A minibinder on the surface of an ArsC family protein

The binder covers a patch of an ArsC family protein where loops bearing serine, threonine and asparagine run between helices. Lysines and arginines are spread across this surface, alongside an exposed isoleucine. Two helices of the 92-residue binder lie against it.

Target sequence: MLFVCYPKCTTCQKAKKWLTEKGISFEERDIKTENPTKEELEAWYKKSGLPLKRFFNTSGILYKEMKLKDRLPEMTEDEQLTLLSTDGMLVKRPILISDEQVLVGFKEKEWETLKA

Starting binder: DEEFYDIFFDLQEEFEEEIYREVLRSRERYDMEDVEDDADFYSDRAYEEFYRMLERGLLSRRNVEYLLRRIFRRHRRFAMRELRELARRRHR

Modelled complex:
């Protein structure tokens, strides 16, 4: 499993602790210094089955400064994926990627569906 | 239900905007990474409360907006209290 996170993020630290306490093995990747590529984001989005908006860090200052709430409805999915690939701080974290599923944001009830 | 999730996510963005506005109006010097982290953290806490209410069948079209606004108001107070504490510690 790949665990994509921002190390300073409290939610990411909580999710990492949760994974460790469940005995789940994972490879860690820093979302800021090793930001997701457009190709990765597209693959994760398709596997997740979630709306693309769930991949945006709506609590983020960049999201607010760029006024993305009002801009996203006017953008194609390709444009949104391109935008997400420009700065890891635009991307919702943590993201957990496995062979069977992609989980976005730490929501304990959703993460309980993981095979341990 | 999809309708309740839509209401939740709309109110979540409003909550995040309210935190940002309060920070910008304040005389305190906030670390913007702390602001982003706490907005995210308390949004996730609000989501967990929402999900528990949804699972227990406590939400209806008549009450959902009222109940969710109350949840987010409480979490905004928590977030702002913690952010003010962090700002004071960083600027001592």
């Amino acid at each position: 499993m790949l665990f994509v996170c921002y190390p300073k993020c409290t939610t990411c630290q909580k999710a990492k602790k949760w994974l460790t306490e469940k005995g789940i093995s994972f490879e860690e990747r820093d979302i800021k210094t090793e930001n997701p590529t457009k190709e990765e984001l597209e693959a994760w989005y398709k596997k997740s089955g979630l709306p693309l908006k769930r991949f945006f860090n709506t609590s983020g200052i960049l999201y607010k400064e760029m006024k993305l709430k009002d801009r996203l409805p006017e953008m194609t999915e390709d444009e949104q994926l391109t935008l997400l690939s420009t700065d890891g701080m635009l991307v919702k974290r943590p993201i957990l990627i496995s062979d069977e599923q992609v989980l976005v944001g730490f929501k304990e009830k959703e993460w309980e569906t993981l095979k341990a | 239900d999809e309708e309740f999730y839509d209401i939740f996510f709309d109110l979540q963005e409003e909550f995040e905007e309210e935190i940002y506005r309060e920070v910008l109006r304040s005389r305190e010097r906030y670390d913007m990474e702390d602001v982003e982290d706490d907005a995210d953290f308390y949004s996730d806490r609000a989501y967990e409360e929402f999900y528990r209410m949804l699972e227990r069948g406590l939400l209806s079209r008549r009450n959902v907006e009222y109940l969710l606004r109350r949840i987010f108001r409480r979490h905004r107070r928590f977030a702002m209290r913690e952010l003010r504490e962090l700002a004071r510690r960083r600027h001592r």

All structures and changes in binding described here are computed, and none is confirmed by measurement. Each trial makes one or more swaps in the parent sequence, meaning the best binder so far, and is compared with it.

1. F9->Y/Q12->E alters the binder's first helix, where F9 grazes target R54 and Q12 grazes target T58. The predicted change in binding is an increase, and both swaps enter the parent sequence. Y9 rests against R54, while E12 just reaches target K107. Closer contact with arginine or added negative charge could each help.

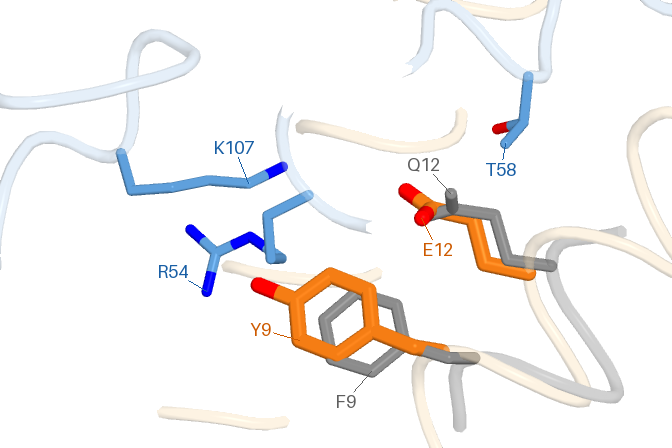
F9->Y/Q12->E is shown with old side chains in gray, new ones in orange, and target R54, T58 and K107 in blue. Only one of the repeated predictions is pictured each time, with dashes for its possible hydrogen bonds; the text follows the consensus of the predictions, so the two can differ.

2. E16->G/Y20->F replaces a glutamate that hydrogen-bonds to target T58 and lies against S59, and a tyrosine resting on target I61 and K64. Modelled binding is greatly reduced. The variant cannot be placed reliably, so its contacts are unknown. Glycine removes a polar side chain and may loosen the helix, though the missing tyrosine hydroxyl could also matter.

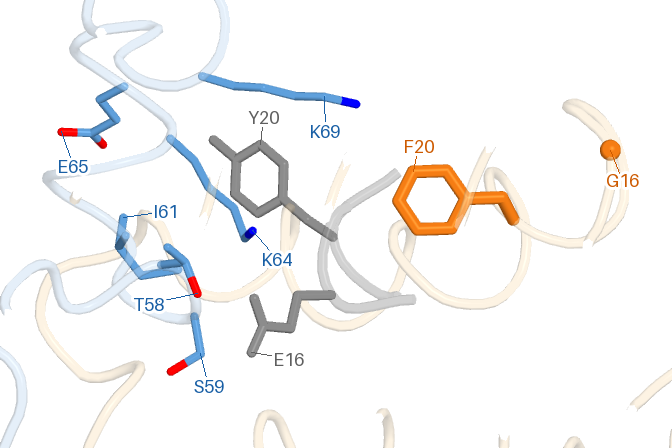
E16->G/Y20->F is laid onto the parent's pose beside target T58, S59, I61 and K64.

3. E17->D/R92->Q shortens a first-helix acid paired with target K69 and changes the binder's last residue, which has no lasting contact. The pair seems to enhance predicted affinity and is carried forward. D17 forms salt bridges with both K64 and K69 of the target, while Q92 stays unengaged. The shorter acid plausibly fits better between the lysines, although its effect is not isolated.

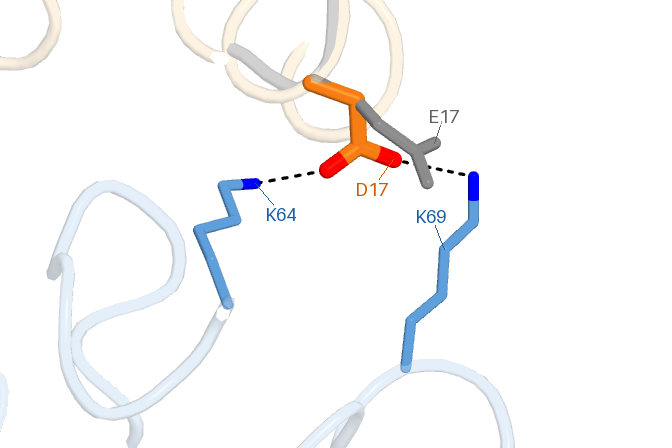
E17->D is shown with target K64 and K69.

4. E13->D/E16->K changes two first-helix acids. E13 pairs with target K53, hydrogen-bonds to Y63 and lies against T58 and K69, while E16 bonds to target T58. The swaps render the modelled binder far less sticky. D13 keeps only the K53 bridge, K16 bonds to target T58 and S59, and binder Y9 leaves target R54. Shorter reach and a positive charge on a basic surface may both contribute.

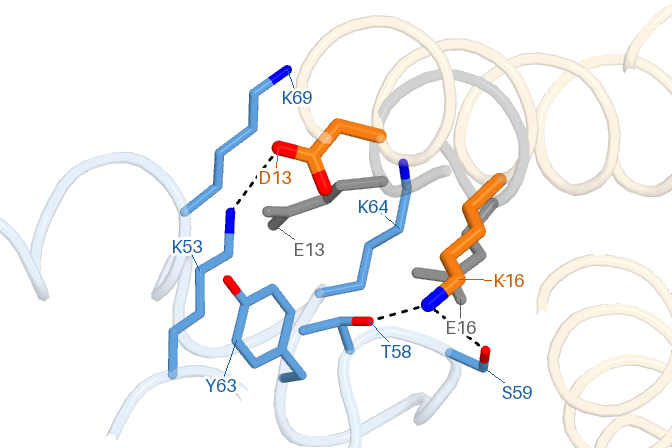
E13->D/E16->K is shown with target K53, T58, S59, Y63 and K69.

5. D40->R reverses a second-helix charge that pairs with target K92. The computed effect is a decrease in binding. R40 lies against target C9 and T11 and bonds to S59, but sits near the target's positive R93, and binder D37 loses a hydrogen bond to target T10. The new contacts apparently cannot repay the exchange of a salt bridge for repulsion.

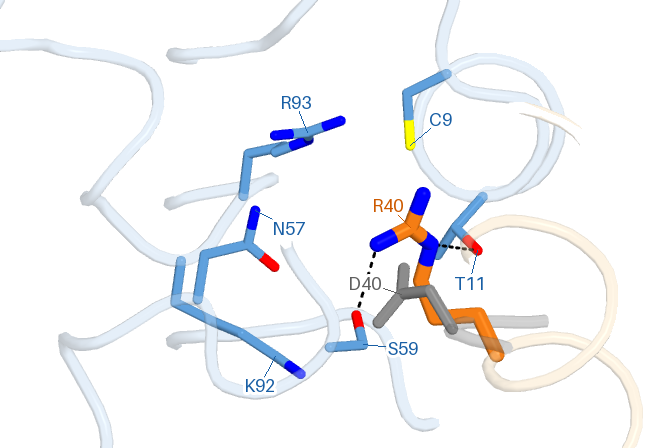
D40->R is shown with target C9, T11, S59, K92 and R93.

6. D37->Q/D40->A removes the acid that hydrogen-bonds to the backbone and side chain of target T10, along with the partner of target K92. Predicted binding falls sharply. Q37 shifts to target C9 and the K8 backbone, and A40 only brushes target T11 and S59. Losing both carboxylates is the likely cause, in unknown shares.

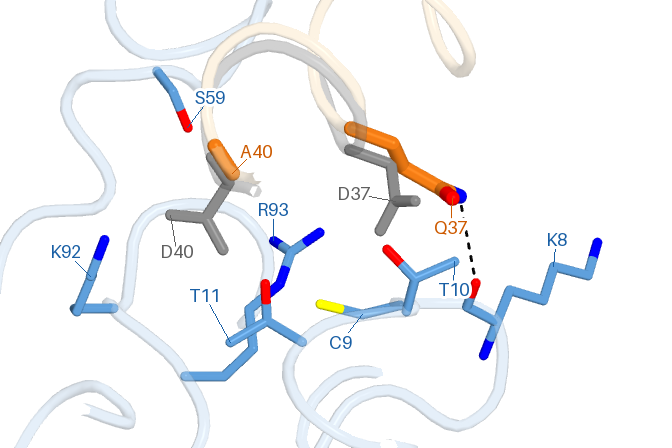
D37->Q/D40->A is shown with target K8, C9, T10, T11 and K92.

7. Y20->E/E36->N replaces the ring covering target I61 and K64, and a second-helix acid that pairs with target R93 and bonds to N57 and the I61 backbone. The swaps seem to diminish computed affinity severely. No dependable bound arrangement emerges. Asparagine, shorter and neutral, probably cannot sustain that network, and glutamate is a poor cover for isoleucine.

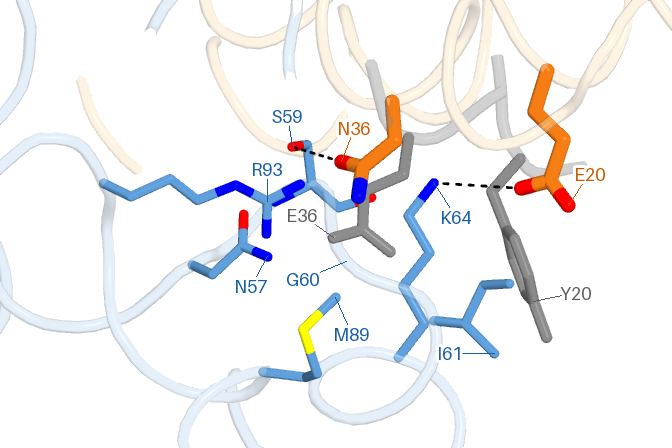
Y20->E/E36->N is shown with target N57, I61, K64 and R93.

8. D17->N turns the acid between target K64 and K69 into an amide of similar size. This leaves the binder much less sticky in the prediction. N17 merely grazes K64, the salt bridges vanish, and binder Y20 comes off target I61. Since the shape hardly changes, charge appears to be what this position supplies.

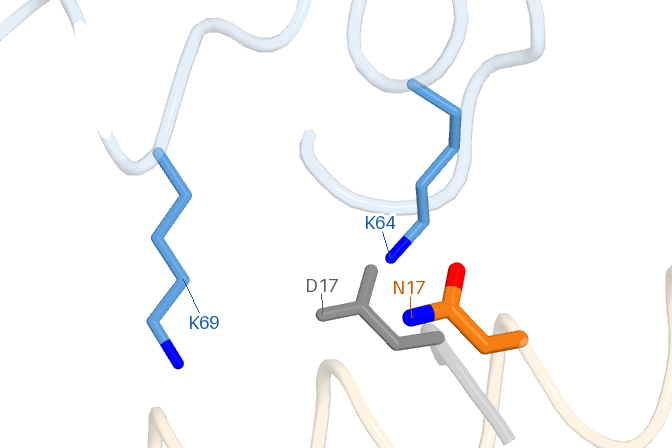
D17->N is shown with target K64 and K69.

9. E13->Q/D37->H changes the acid held by target K53 and Y63 and the one bonded to target T10. The predicted change in binding is a large decrease. The binder's placement becomes too uncertain to assign contacts. Glutamine keeps the length of glutamate without its charge, and histidine is bulkier than aspartate, so either helix may have lost an anchor.

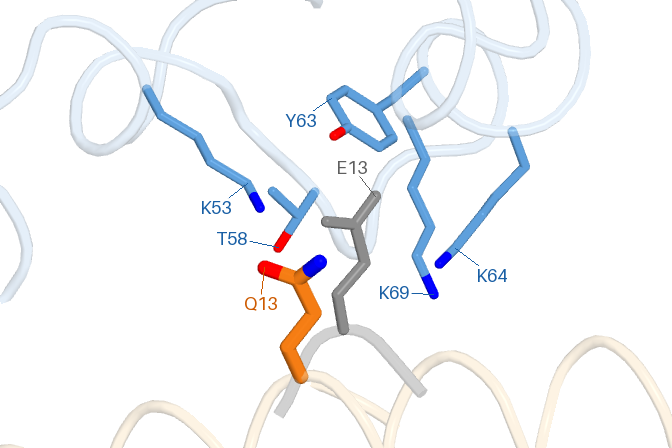
E13->Q is shown with target K53, T58, Y63 and K69.

10. E13->D/E16->V shortens the partner of target K53 and Y63 and replaces the acid bonded to target T58. Binding is expected to be reduced. D13 turns to target K64 and K69, while V16 rests on target S59 and K64. Binder D17 loses its bridge to K69, and binder Y9 parts from target R54. The acids at 13 and 17 may now compete for the same lysines.

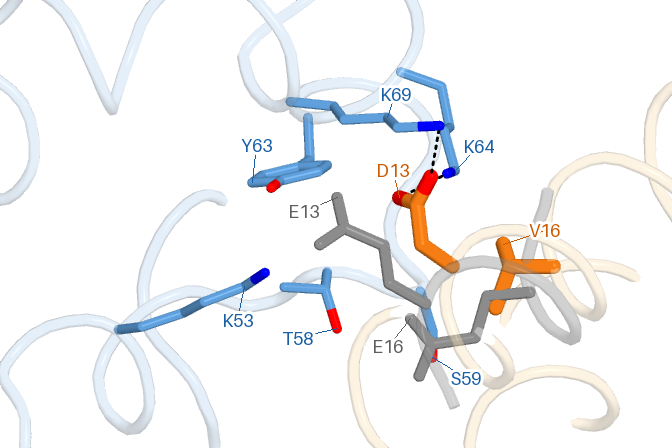
E13->D/E16->V is shown with target K53, T58, S59, K64 and K69.

11. D17->Y/M32->F puts rings in place of the acid bridging target K64 and K69 and the methionine touching target I61. Modelled affinity seems to drop steeply. Y17 leans on K64 without a salt bridge, F32 still meets I61, and binder E16 leaves target T58. The lost charge is the likelier cause, given trial 8, though F32 is not tested alone.

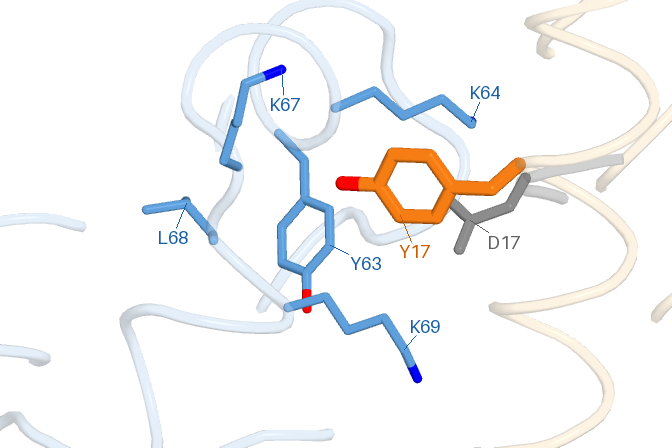
D17->Y is shown with target Y63, K64 and K69.

12. E12->A trims a side chain that only skims target K107. The binder is predicted to be about as sticky as before, and the parent sequence keeps E12. A12 has no stable partner, and new bonds from binder E16 and Y20 bring no evident gain. Position 12 seems peripheral, which hints that Y9 matters more in trial 1.

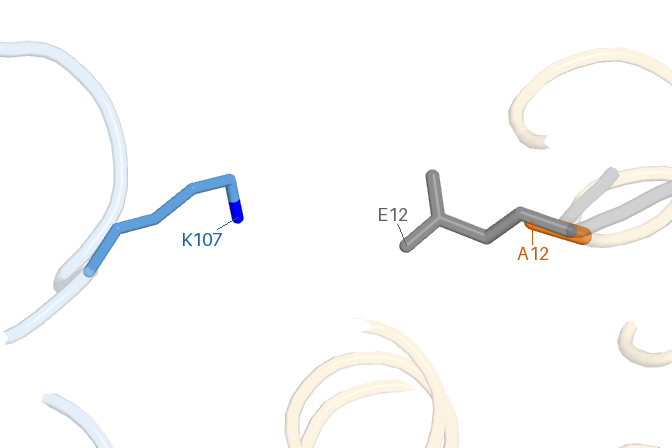
E12->A is shown with target K107.

13. E33->K reverses the charge of a second-helix residue that hydrogen-bonds to target Y6. The computed result is a decrease in binding. K33 bonds to target T10 instead, and binder Y47 loses a hydrogen bond to target E110. Besides giving up Y6, lysine is probably unwelcome near target K8.

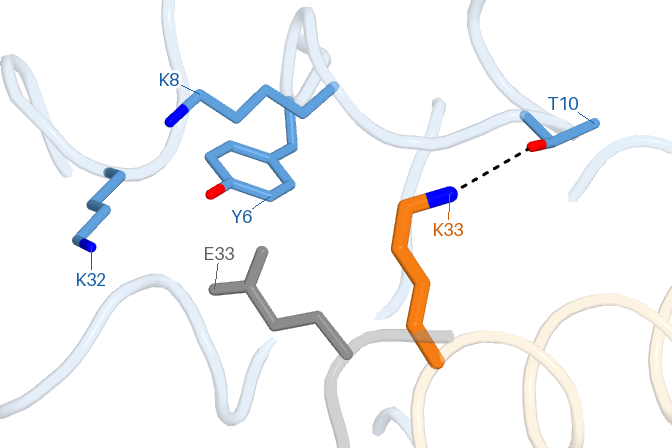
E33->K is shown with target Y6, K8, T10 and K32.

14. Y51->E replaces a ring lying against target K109, far along the second helix. Predicted binding is improved, and the swap joins the parent sequence. E51 still lies against K109, but it is binder E55 that gains a salt bridge to that lysine. Binder E48 also escapes the like charge of target E108. The benefit may come from a better charge match across this end of the interface.

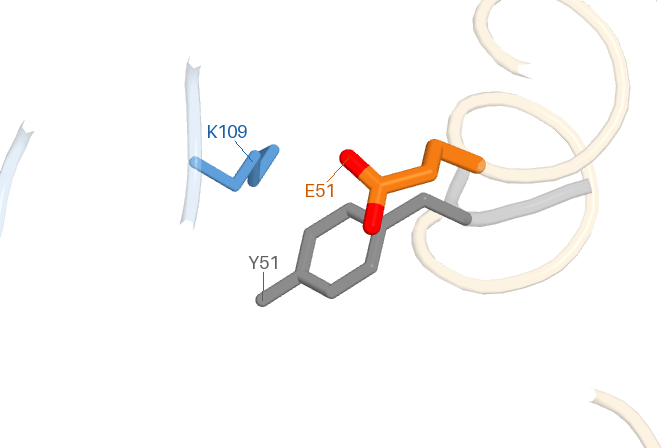
Y51->E is shown with target K109.

15. E13->V/Y20->F removes the carboxylate engaging target K53 and Y63, and the hydroxyl of the ring on target I61 and K64. The pair seems to diminish predicted affinity greatly. V13 touches target T58 and K69 but makes no polar bonds, while F20 preserves the ring's contacts. This points toward position 13, although F20 also appears in trial 2 and cannot be cleared.

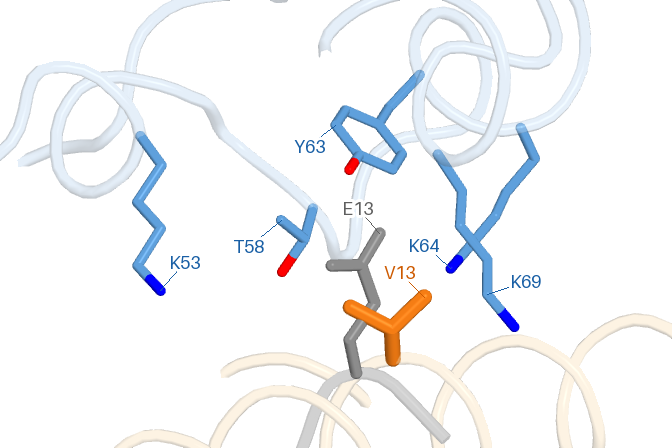
E13->V is shown with target K53, T58, Y63 and K69.

16. D37->M sets a nonpolar chain where aspartate bonds to the backbone and hydroxyl of target T10. The swap renders the modelled binder far less sticky, and no trustworthy bound structure results. As glutamine and histidine here also accompany large losses, the site probably calls for a compact, charged hydrogen-bond acceptor.

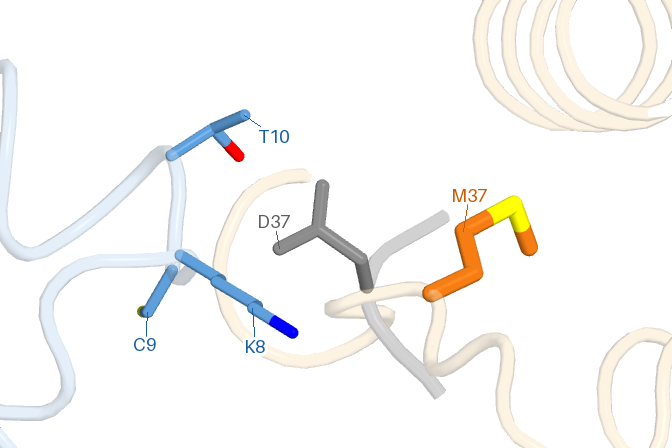
D37->M is shown with target K8, C9 and T10.

17. Y47->D exchanges a second-helix ring resting on target K107 for a short acid. The predicted change in binding is a decrease. D47 forms a salt bridge with K107, but contacts shift along the first helix, where binder Y9 no longer rests on target R54 and binder E16 leaves target T58. An exposed ion pair may be worth less here than a broad ring against the lysine's hydrocarbon stem.

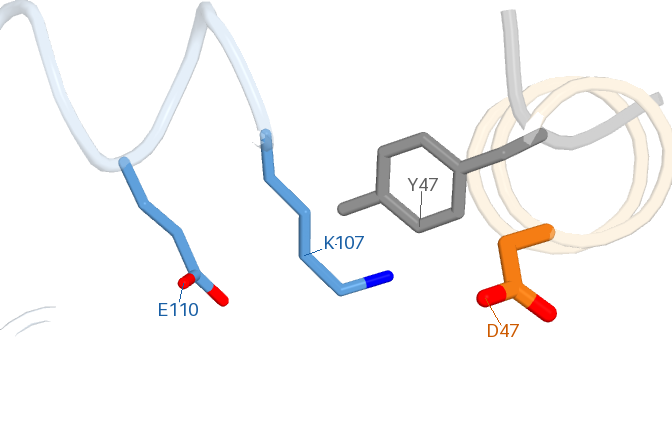
Y47->D is shown with target K107 and E110.

The best design is that of trial 14, carrying F9->Y/Q12->E/E17->D/Y51->E/R92->Q. It is predicted to bind far better than the starting binder, and its interface is modelled with confidence.

Final binder: DEEFYDIFYDLEEEFEDEIYREVLRSRERYDMEDVEDDADFYSDRAYEEFERMLERGLLSRRNVEYLLRRIFRRHRRFAMRELRELARRRHQ

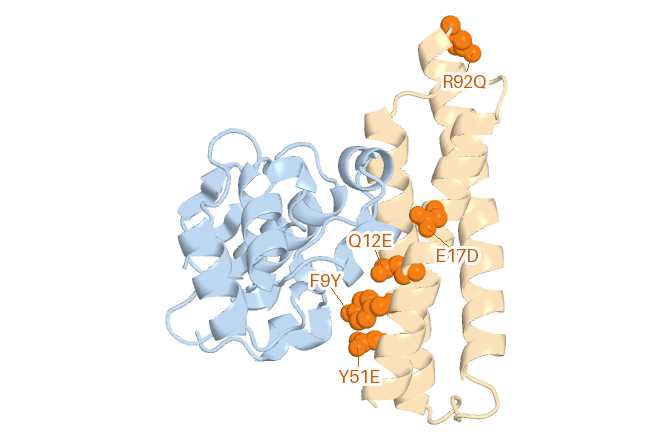
The final complex is shown with the target in pale blue, the binder in pale orange, and side chains that differ from the start as orange spheres.

The predictions favor an acidic binder face whose side chains have the reach to meet particular partners. Single swaps give the clearest support to D17 between target K64 and K69 and to D37 on target T10, followed by D40 at target K92 and E33 at target Y6. Paired swaps suggest keeping glutamate at binder positions 13, 16 and 36, facing target K53, T58 and R93 respectively.

Around these acids, the favored design sets tyrosines at 9, 20 and 47 against target R54, I61 and K107, and has glutamate at 51, while position 12 tolerates alanine. The predictions argue against neutralizing the central acids or introducing lysine or arginine among them. They also caution against treating every target lysine as a call for another acid, since trading a ring for a carboxylate is favored at position 51 and disfavored at 47.